The starting design is a 63-residue minibinder that rests a strand and two helices against its target, a chemotaxis phosphatase CheX-like domain-containing protein from Opitutae.

Target sequence: MDNADNPDSGLFAASVGFAGELNGVCYLFISDQFAYYISNRIIDTPIDKPDIDSVRDVCGELANMFAGTFKNALADMGLPSTLTIPTVIQGKRMAISTASTSLQTRYAFEVDSHSIYADLLLAEN

Starting binder sequence: MIKISIEYEVSPEAVKVAKRILEKLYGNTDGFTDEEAVEAVAELLANYGVGKFLYEVFIKNNQ

Predicted starting complex, target first:
Amino acid sequence: MDNADNPDSGLFAASVGFAGELNGVCYLFISDQFAYYISNRIIDTPIDKPDIDSVRDVCGELANMFAGTFKNALADMGLPSTLTIPTVIQGKRMAISTASTSLQTRYAFEVDSHSIYADLLLAEN
Amino acid sequence: MIKISIEYEVSPEAVKVAKRILEKLYGNTDGFTDEEAVEAVAELLANYGVGKFLYEVFIKNNQ
């Protein structure tokens, strides 16, 4: 029996790594409906329906923006780092794992009835 | 209005990372239990990371 009960699609998982005084990774999990919604809002292209490759690019860009805010905050605290390029995958089931060797936080929020999860994992270098 | 919930786990490694951040920010970790240190860092990063990201994506774009 398939566990893909999302009516329209799966979800995107986009990740960006940190390398520096602290190492880490930031994950952003969003539904494809929200990814299409935010792509149209950012691009302001009401007639064009973005294809999957365009949506993946937006998800990567969002993850990069998200990780960038953490990078800037850590740098302001004296903990500079370098970000990796984003990695984006699409799946039908959210996979969450806890890394007992790191500080791990999950931020859950809702925007216009869309649930978004952001995980931040940080460890000493 | 956007509501943010925060989940975290208190482990020896999480405490170590959190206290390093607090030492950089405040110069010491006096007055923080292990759990409070992790919570304080999780909330700091929410304010500076998640809140700023949401502002830039959702509020700034309406300008």

The binder's strand pairs with the target's strand through backbone hydrogen bonds to R106 and A108. Its first helix covers target L22, L103 and L122, while its second runs across a largely hydrophobic surface that includes target L62, M65, F66, F70 and Y107. All structures and effects on binding described here are computational judgments from structure prediction, not measurements. Each trial makes replacements in the binder and is compared with the current lead, initially the starting design.

Trial 1 combines S11N, V17M, A42W and N62R, and ranks far worse. The variant cannot be placed reliably on the target, so its contacts are unknown. In the lead, binder V17 nestles among target L22, L103, L122 and A123, and the backbone of binder A42 hydrogen-bonds to target Y107. Longer or bulkier side chains could crowd either site.

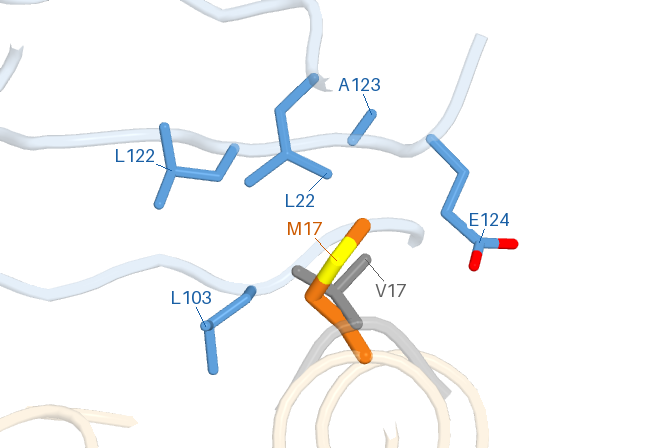
V17M beside target L22, L103, L122, A123 and E124, with the old side chain gray, the new one orange and target residues blue. Each close-up shows one of several predicted models, with close polar atoms joined by dashes; some don't hold up in repeat predictions, and the text doesn't count them.

Trial 2 makes Y8H, K16R, V17A and K24M, which together are computed to be strongly unfavorable. Again, no dependable binding arrangement emerges. Alanine would fill less of the hydrophobic site at binder position 17, and the replacements at 8 and 24 alter residues that lean on target T105 and L79. Any of these could contribute.

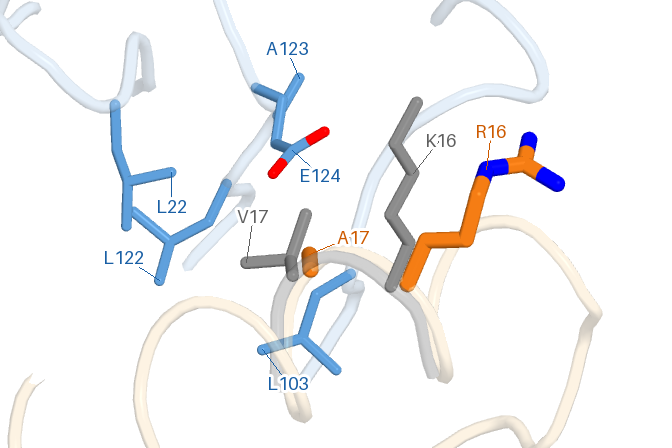
V17A and K16R near target L22, L103, L122, A123 and E124.

Trial 3 introduces L45F and Y48R in the second helix, and the modelled interface improves. Binder L45 touched target F70 and L120; phenylalanine keeps these and also reaches A73, L74 and L122. Binder Y48 only grazed the target, whereas arginine lays its long side chain against target A73 and M77, and binder L44 now meets M77 too. Fuller coverage of this hydrophobic patch probably explains the gain, although the two replacements cannot be credited separately. Both are carried forward in the new lead.

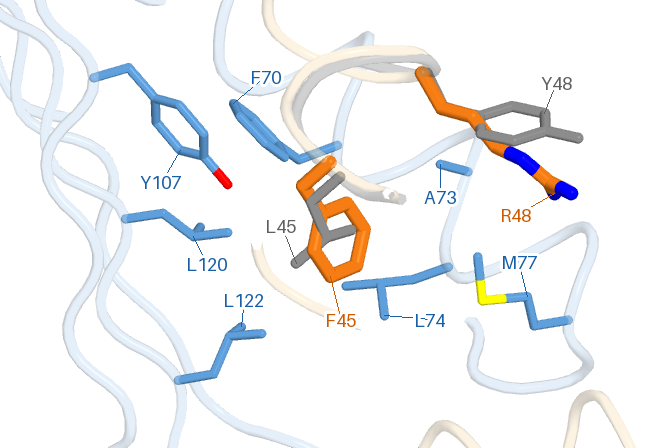
L45F and Y48R with target F70, A73, L74, M77, L120 and L122.

With S5A, V41A, A42P and F53I, trial 4 is expected to be a weaker binder. Binder position 5 retains its backbone pairing, but alanine at 41 nearly lets go of target L103, and isoleucine at 53 holds target M65 and F66 without reaching L62. Proline at 42 adds contact with target T105, while binder A46 loses target Y107. The smaller side chains at 41 and 53 may leave space unfilled.

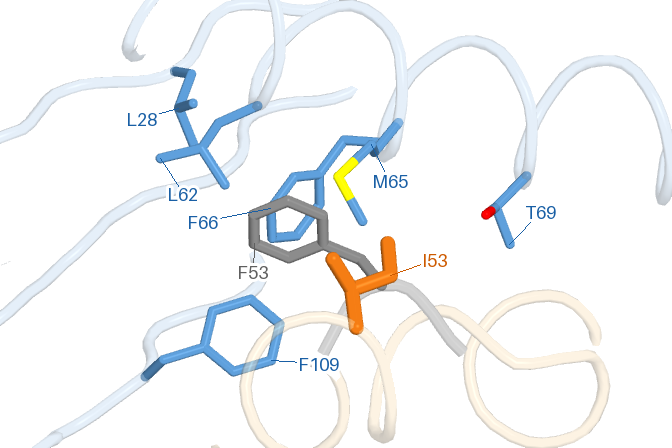
F53I with target L62, M65, F66 and T69.

In trial 5, G49S and F53K make the modelled interaction much weaker. Serine at binder position 49 touches target T69 and hydrogen-bonds to its backbone. Lysine at 53 contacts target F66 and T69 but gives up L62 and M65. Exchanging an aromatic ring for a charged chain on this nonpolar surface is a likely cost, though the serine may share responsibility.

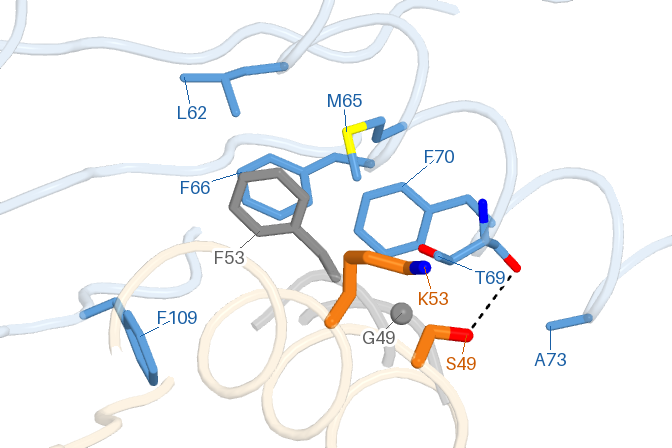
F53K and G49S near target L62, M65, F66, T69 and F70.

Trial 6 brings together I4V, K52V, F53Q and F58L, and the modelled interface deteriorates sharply. Glutamine at binder position 53 hydrogen-bonds to target T69 but loses L62 and F66. Leucine at 58 keeps target I38 and V111 while losing F34 and R41. Valine at 52 leaves target T69, and valine at 4 shifts from target Y107 to F109. The new hydrogen bond appears to be poor compensation for so much lost packing.

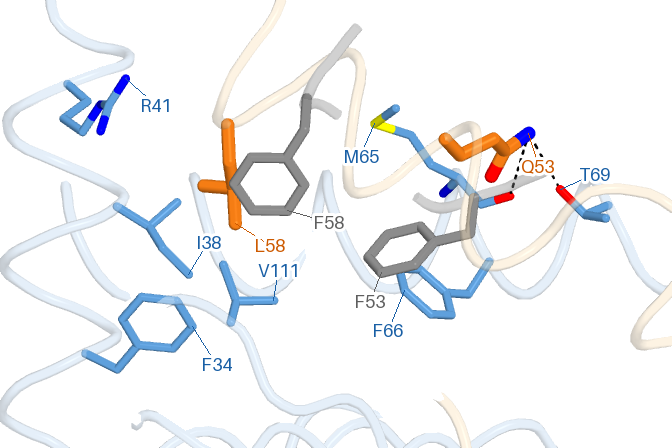
F58L and F53Q with target F34, I38, R41, M65, F66, T69 and V111.

Trial 7, K24R with A40K, ranks about level with the current lead. Like the lysine before it, binder R24 forms a salt bridge with target E21 and rests against L79. It adds a hydrogen bond to the backbone of target G78, to no evident benefit. Binder position 40 makes no lasting contact as either residue. Neither replacement is kept.

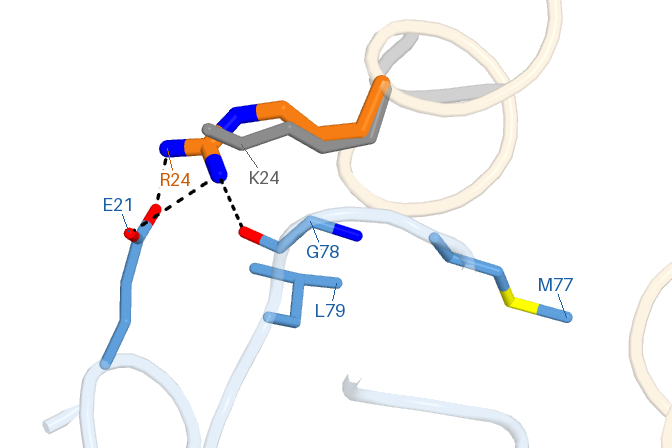
K24R beside target E21, M77, G78 and L79.

The replacements in trial 8 are I4V, E7T, A14L and R48Q, and the result ranks far worse. Threonine at binder position 7 preserves backbone pairing with target R106, and valine at 4 again moves from target Y107 to F109. Leucine at 14 meets target Q104 instead of L103, while glutamine at 48 loses target M77. Binder E13, V17 and K24 also shed contacts, suggesting that the larger residue at 14 displaces the first helix.

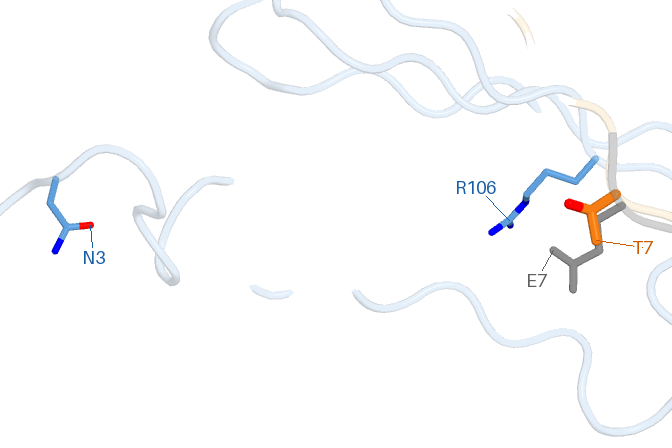
E7T with target N3 and R106.

For trial 9, S11N, A14P, L44Q and F53Y yield what is expected to be a much weaker binder. Proline at binder position 14 spreads its contacts across target S100 to L103, glutamine at 44 still touches target M77, and asparagine at 11 stays clear. Tyrosine at 53, however, abandons target L62, M65 and F66 for T69, and binder K16 loses its salt bridge to target E124. These losses may outweigh the added contacts.

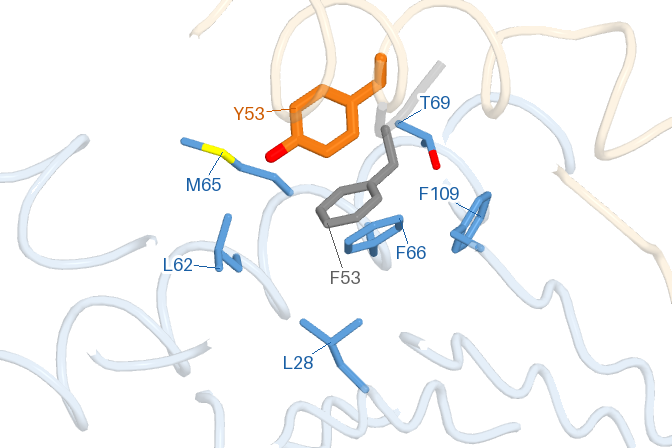
F53Y with target L62, M65, F66, T69 and F109.

Trial 10 applies R48Y, V50L, K52E and F53Y, and is computed to be unfavorable. Here binder Y53 keeps target L62, M65 and F66, so tyrosine does not inevitably leave that patch. Tyrosine at 48 trades target M77 for a hydrogen bond to D76, and leucine at 50 trades target F66 for T69 and F70. Both binder E52 and the backbone of G49 lose hold of target T69. These mixed changes single out no one cause.

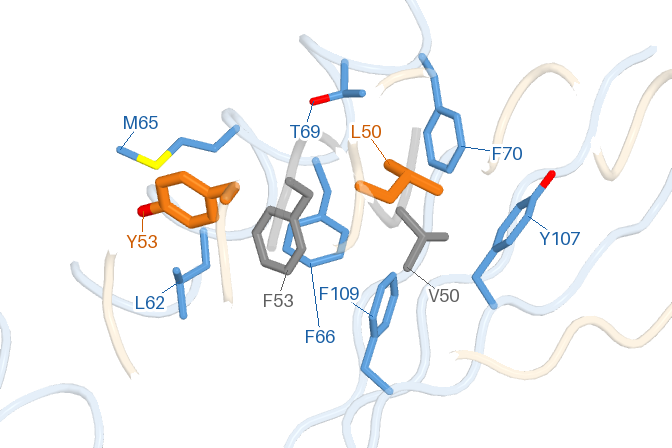
V50L and F53Y near target L62, M65, F66, T69, F70, Y107 and F109.

Trial 11 makes S5T, V17I, G49A and V50L, and the modelled interaction gets stronger. Binder T5 maintains backbone pairing with target A108. Isoleucine at 17 retains the valine's contacts and extends to target S102 and E124. Alanine at 49 keeps the backbone hydrogen bond to target T69 and adds packing against T69 and F70, while leucine at 50 holds target F66 and Y107 but not F109. Each replacement adds one carbon, plausibly tightening the fit without crowding it. All four pass into the new lead.

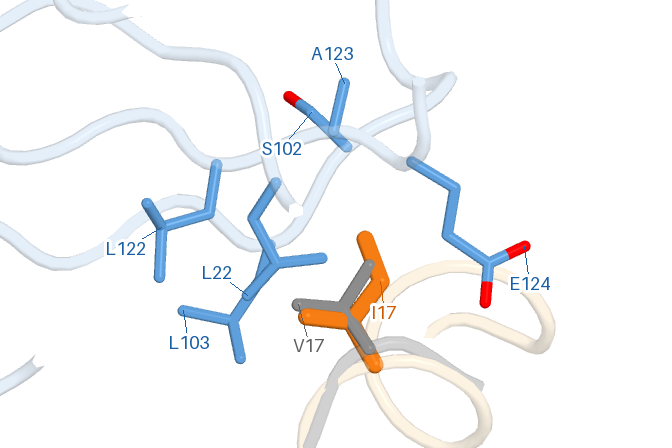
V17I among target L22, S102, L103, L122, A123 and E124.

I2F, T5I, E7Q and F45H make up trial 12, which ranks far worse. Histidine at binder position 45 keeps target F70 and L120 but loses L74, M77 and L122; its smaller, more polar ring seems ill suited to this pocket. The strand remains paired at 5 and 7, although glutamine no longer lies against target R106, and phenylalanine at 2 loses target F109.

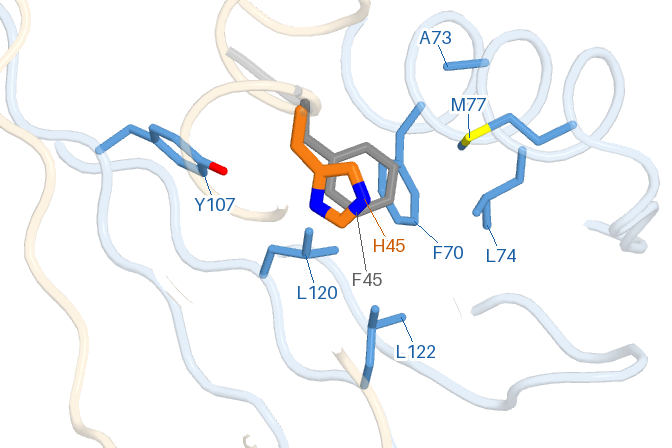
F45H with target F70, L74, M77, L120 and L122.

Trial 13 combines I4L with the reversions F45L, A49G and L50V, and the modelled interface deteriorates greatly. Leucine at binder position 45 loses target M77, L120 and L122, and glycine at 49 retains only its backbone hydrogen bond. Valine at 50 has the same partners as leucine, while leucine at 4 adds target F109. This supports the value of bulk at 45 and 49, without isolating either.

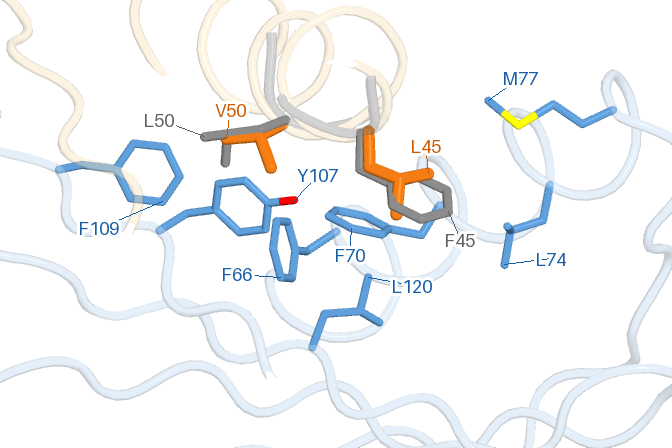
F45L and L50V near target F66, F70, L74, M77, Y107 and L120.

S11N and A37M, in trial 14, leave the ranking essentially unchanged. Binder position 11 only brushes target S100 and S102 before and after, and position 37 stays off the interface. S11N is therefore unlikely to explain trials 1 and 9 on its own. The current lead stands.

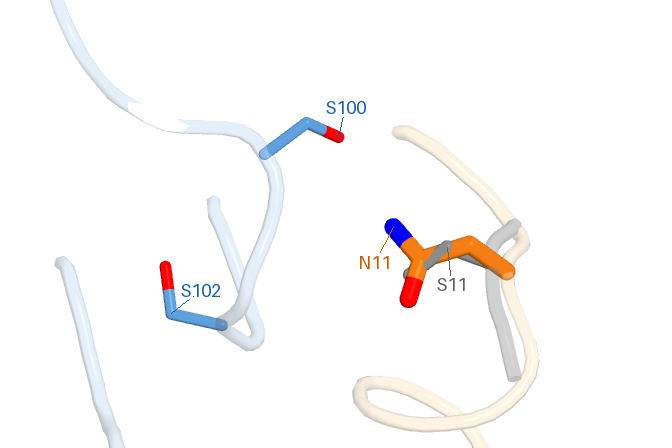
S11N beside target S100 and S102.

Trial 15 introduces I6T, E7Y, E13Q and L50Y, a set computed to be highly unfavorable. Binder positions 6, 7 and 13 keep their partners, and Y7 adds target A108. Tyrosine at 50 loses target F66 and Y107 and merely skims F109, while neighboring binder A49 separates from target T69. The ring may be too large for the space that valine or leucine occupies.

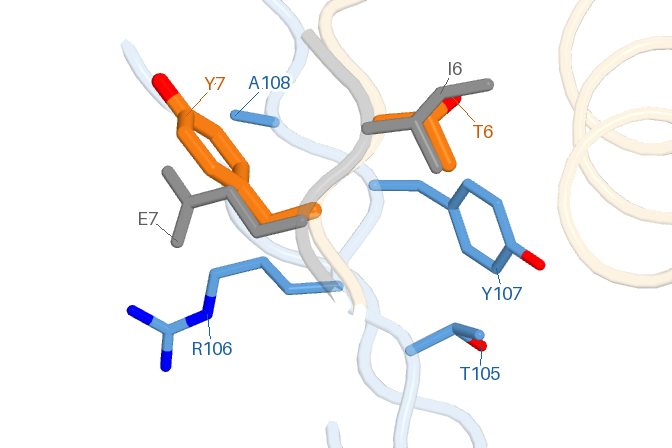
E7Y and I6T along target T105, R106, Y107 and A108.

With I4L and L25V, trial 16 ranks worse. Binder position 4 still contacts target Y107, valine at 25 engages target M77 more than leucine did, and binder K3 gains backbone pairing with target E110. The contacts do not explain the decline. One possibility lies within the binder: isoleucine generally suits strands and leucine suits helices, and both replacements run against those preferences.

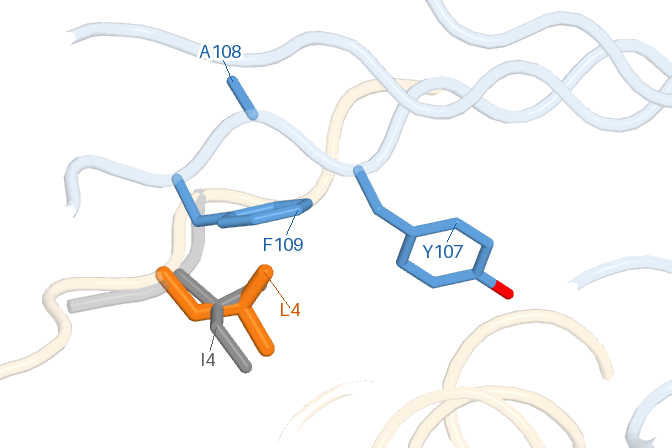
I4L beside target Y107, A108 and F109.

Trial 17 makes Y8F, E13D, A14L and I21N, and is expected to be a far weaker binder. Its position on the target is too uncertain to read contacts from. Asparagine puts a polar group where binder I21 met target L22, and leucine enlarges binder A14 next to target L103, as in trial 8. Either could unsettle the first helix.

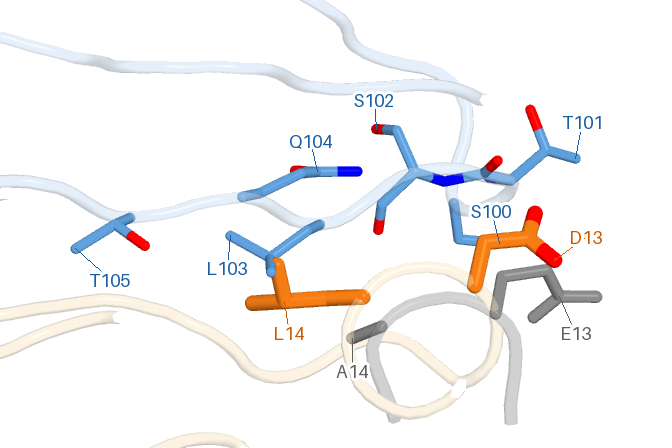
E13D and A14L near target S100 to T105, with the variant laid onto the earlier design's pose.

Trial 18 applies E7L, I17Y, A42Y and F58H, and ranks far worse, again without a trustworthy docked structure. Tyrosines may overfill the sites of binder I17 and A42, echoing the enlargements in trial 1. Histidine also brings polarity to where binder F58 lay against target F34, I38 and V111.

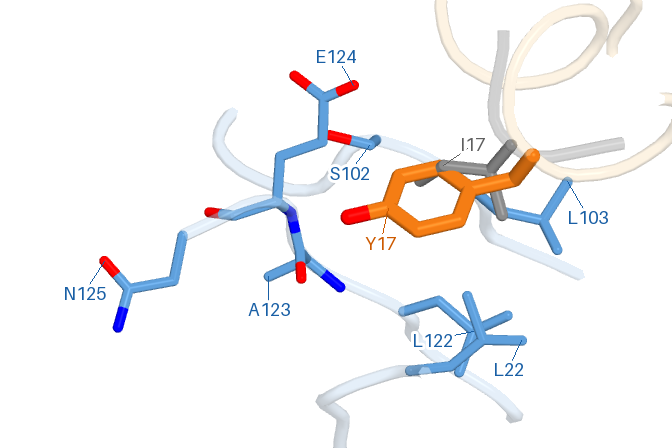
I17Y with target L22, S102, L103, L122, A123 and E124.

The best design overall is the one from trial 11, carrying S5T, V17I, L45F, Y48R, G49A and V50L. It ranks far better than the starting design, and its interface is predicted with confidence.

Final binder sequence: MIKITIEYEVSPEAVKIAKRILEKLYGNTDGFTDEEAVEAVAELFANRALGKFLYEVFIKNNQ

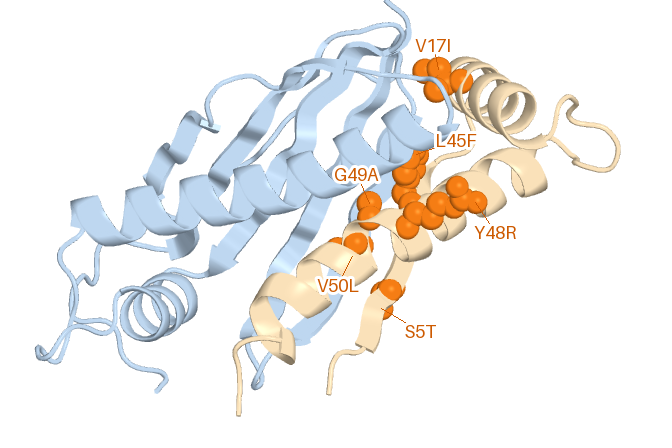
The whole final complex, with the target pale blue, the binder pale orange and side chains that differ from the start as orange spheres.

For this target, the predictions favor a paired strand flanked by closely fitted hydrophobic side chains, though grouped replacements make each positional preference an inference. On the binder's strand, they favor backbone pairing from positions 5 and 7 to target A108 and R106, with isoleucines at 4 and 6 against target Y107. On the first helix, they favor isoleucine at 17 and 21 around target L22, a small alanine at 14, and basic residues at 16, 20 and 24 facing target E21 and E124.

On the second helix, the favored pattern is phenylalanine at 45 for the pocket around target F70, L74 and L120, at 53 for target L62, M65 and F66, and at 58 for target F34, I38 and V111. Between them, alanine suits 49 and leucine suits 50, with arginine at 48 near the rim. The predictions discourage smaller or more polar substitutes for the phenylalanines, large rings at 17, 42 or 50, and giving up hydrophobic packing to gain a hydrogen bond.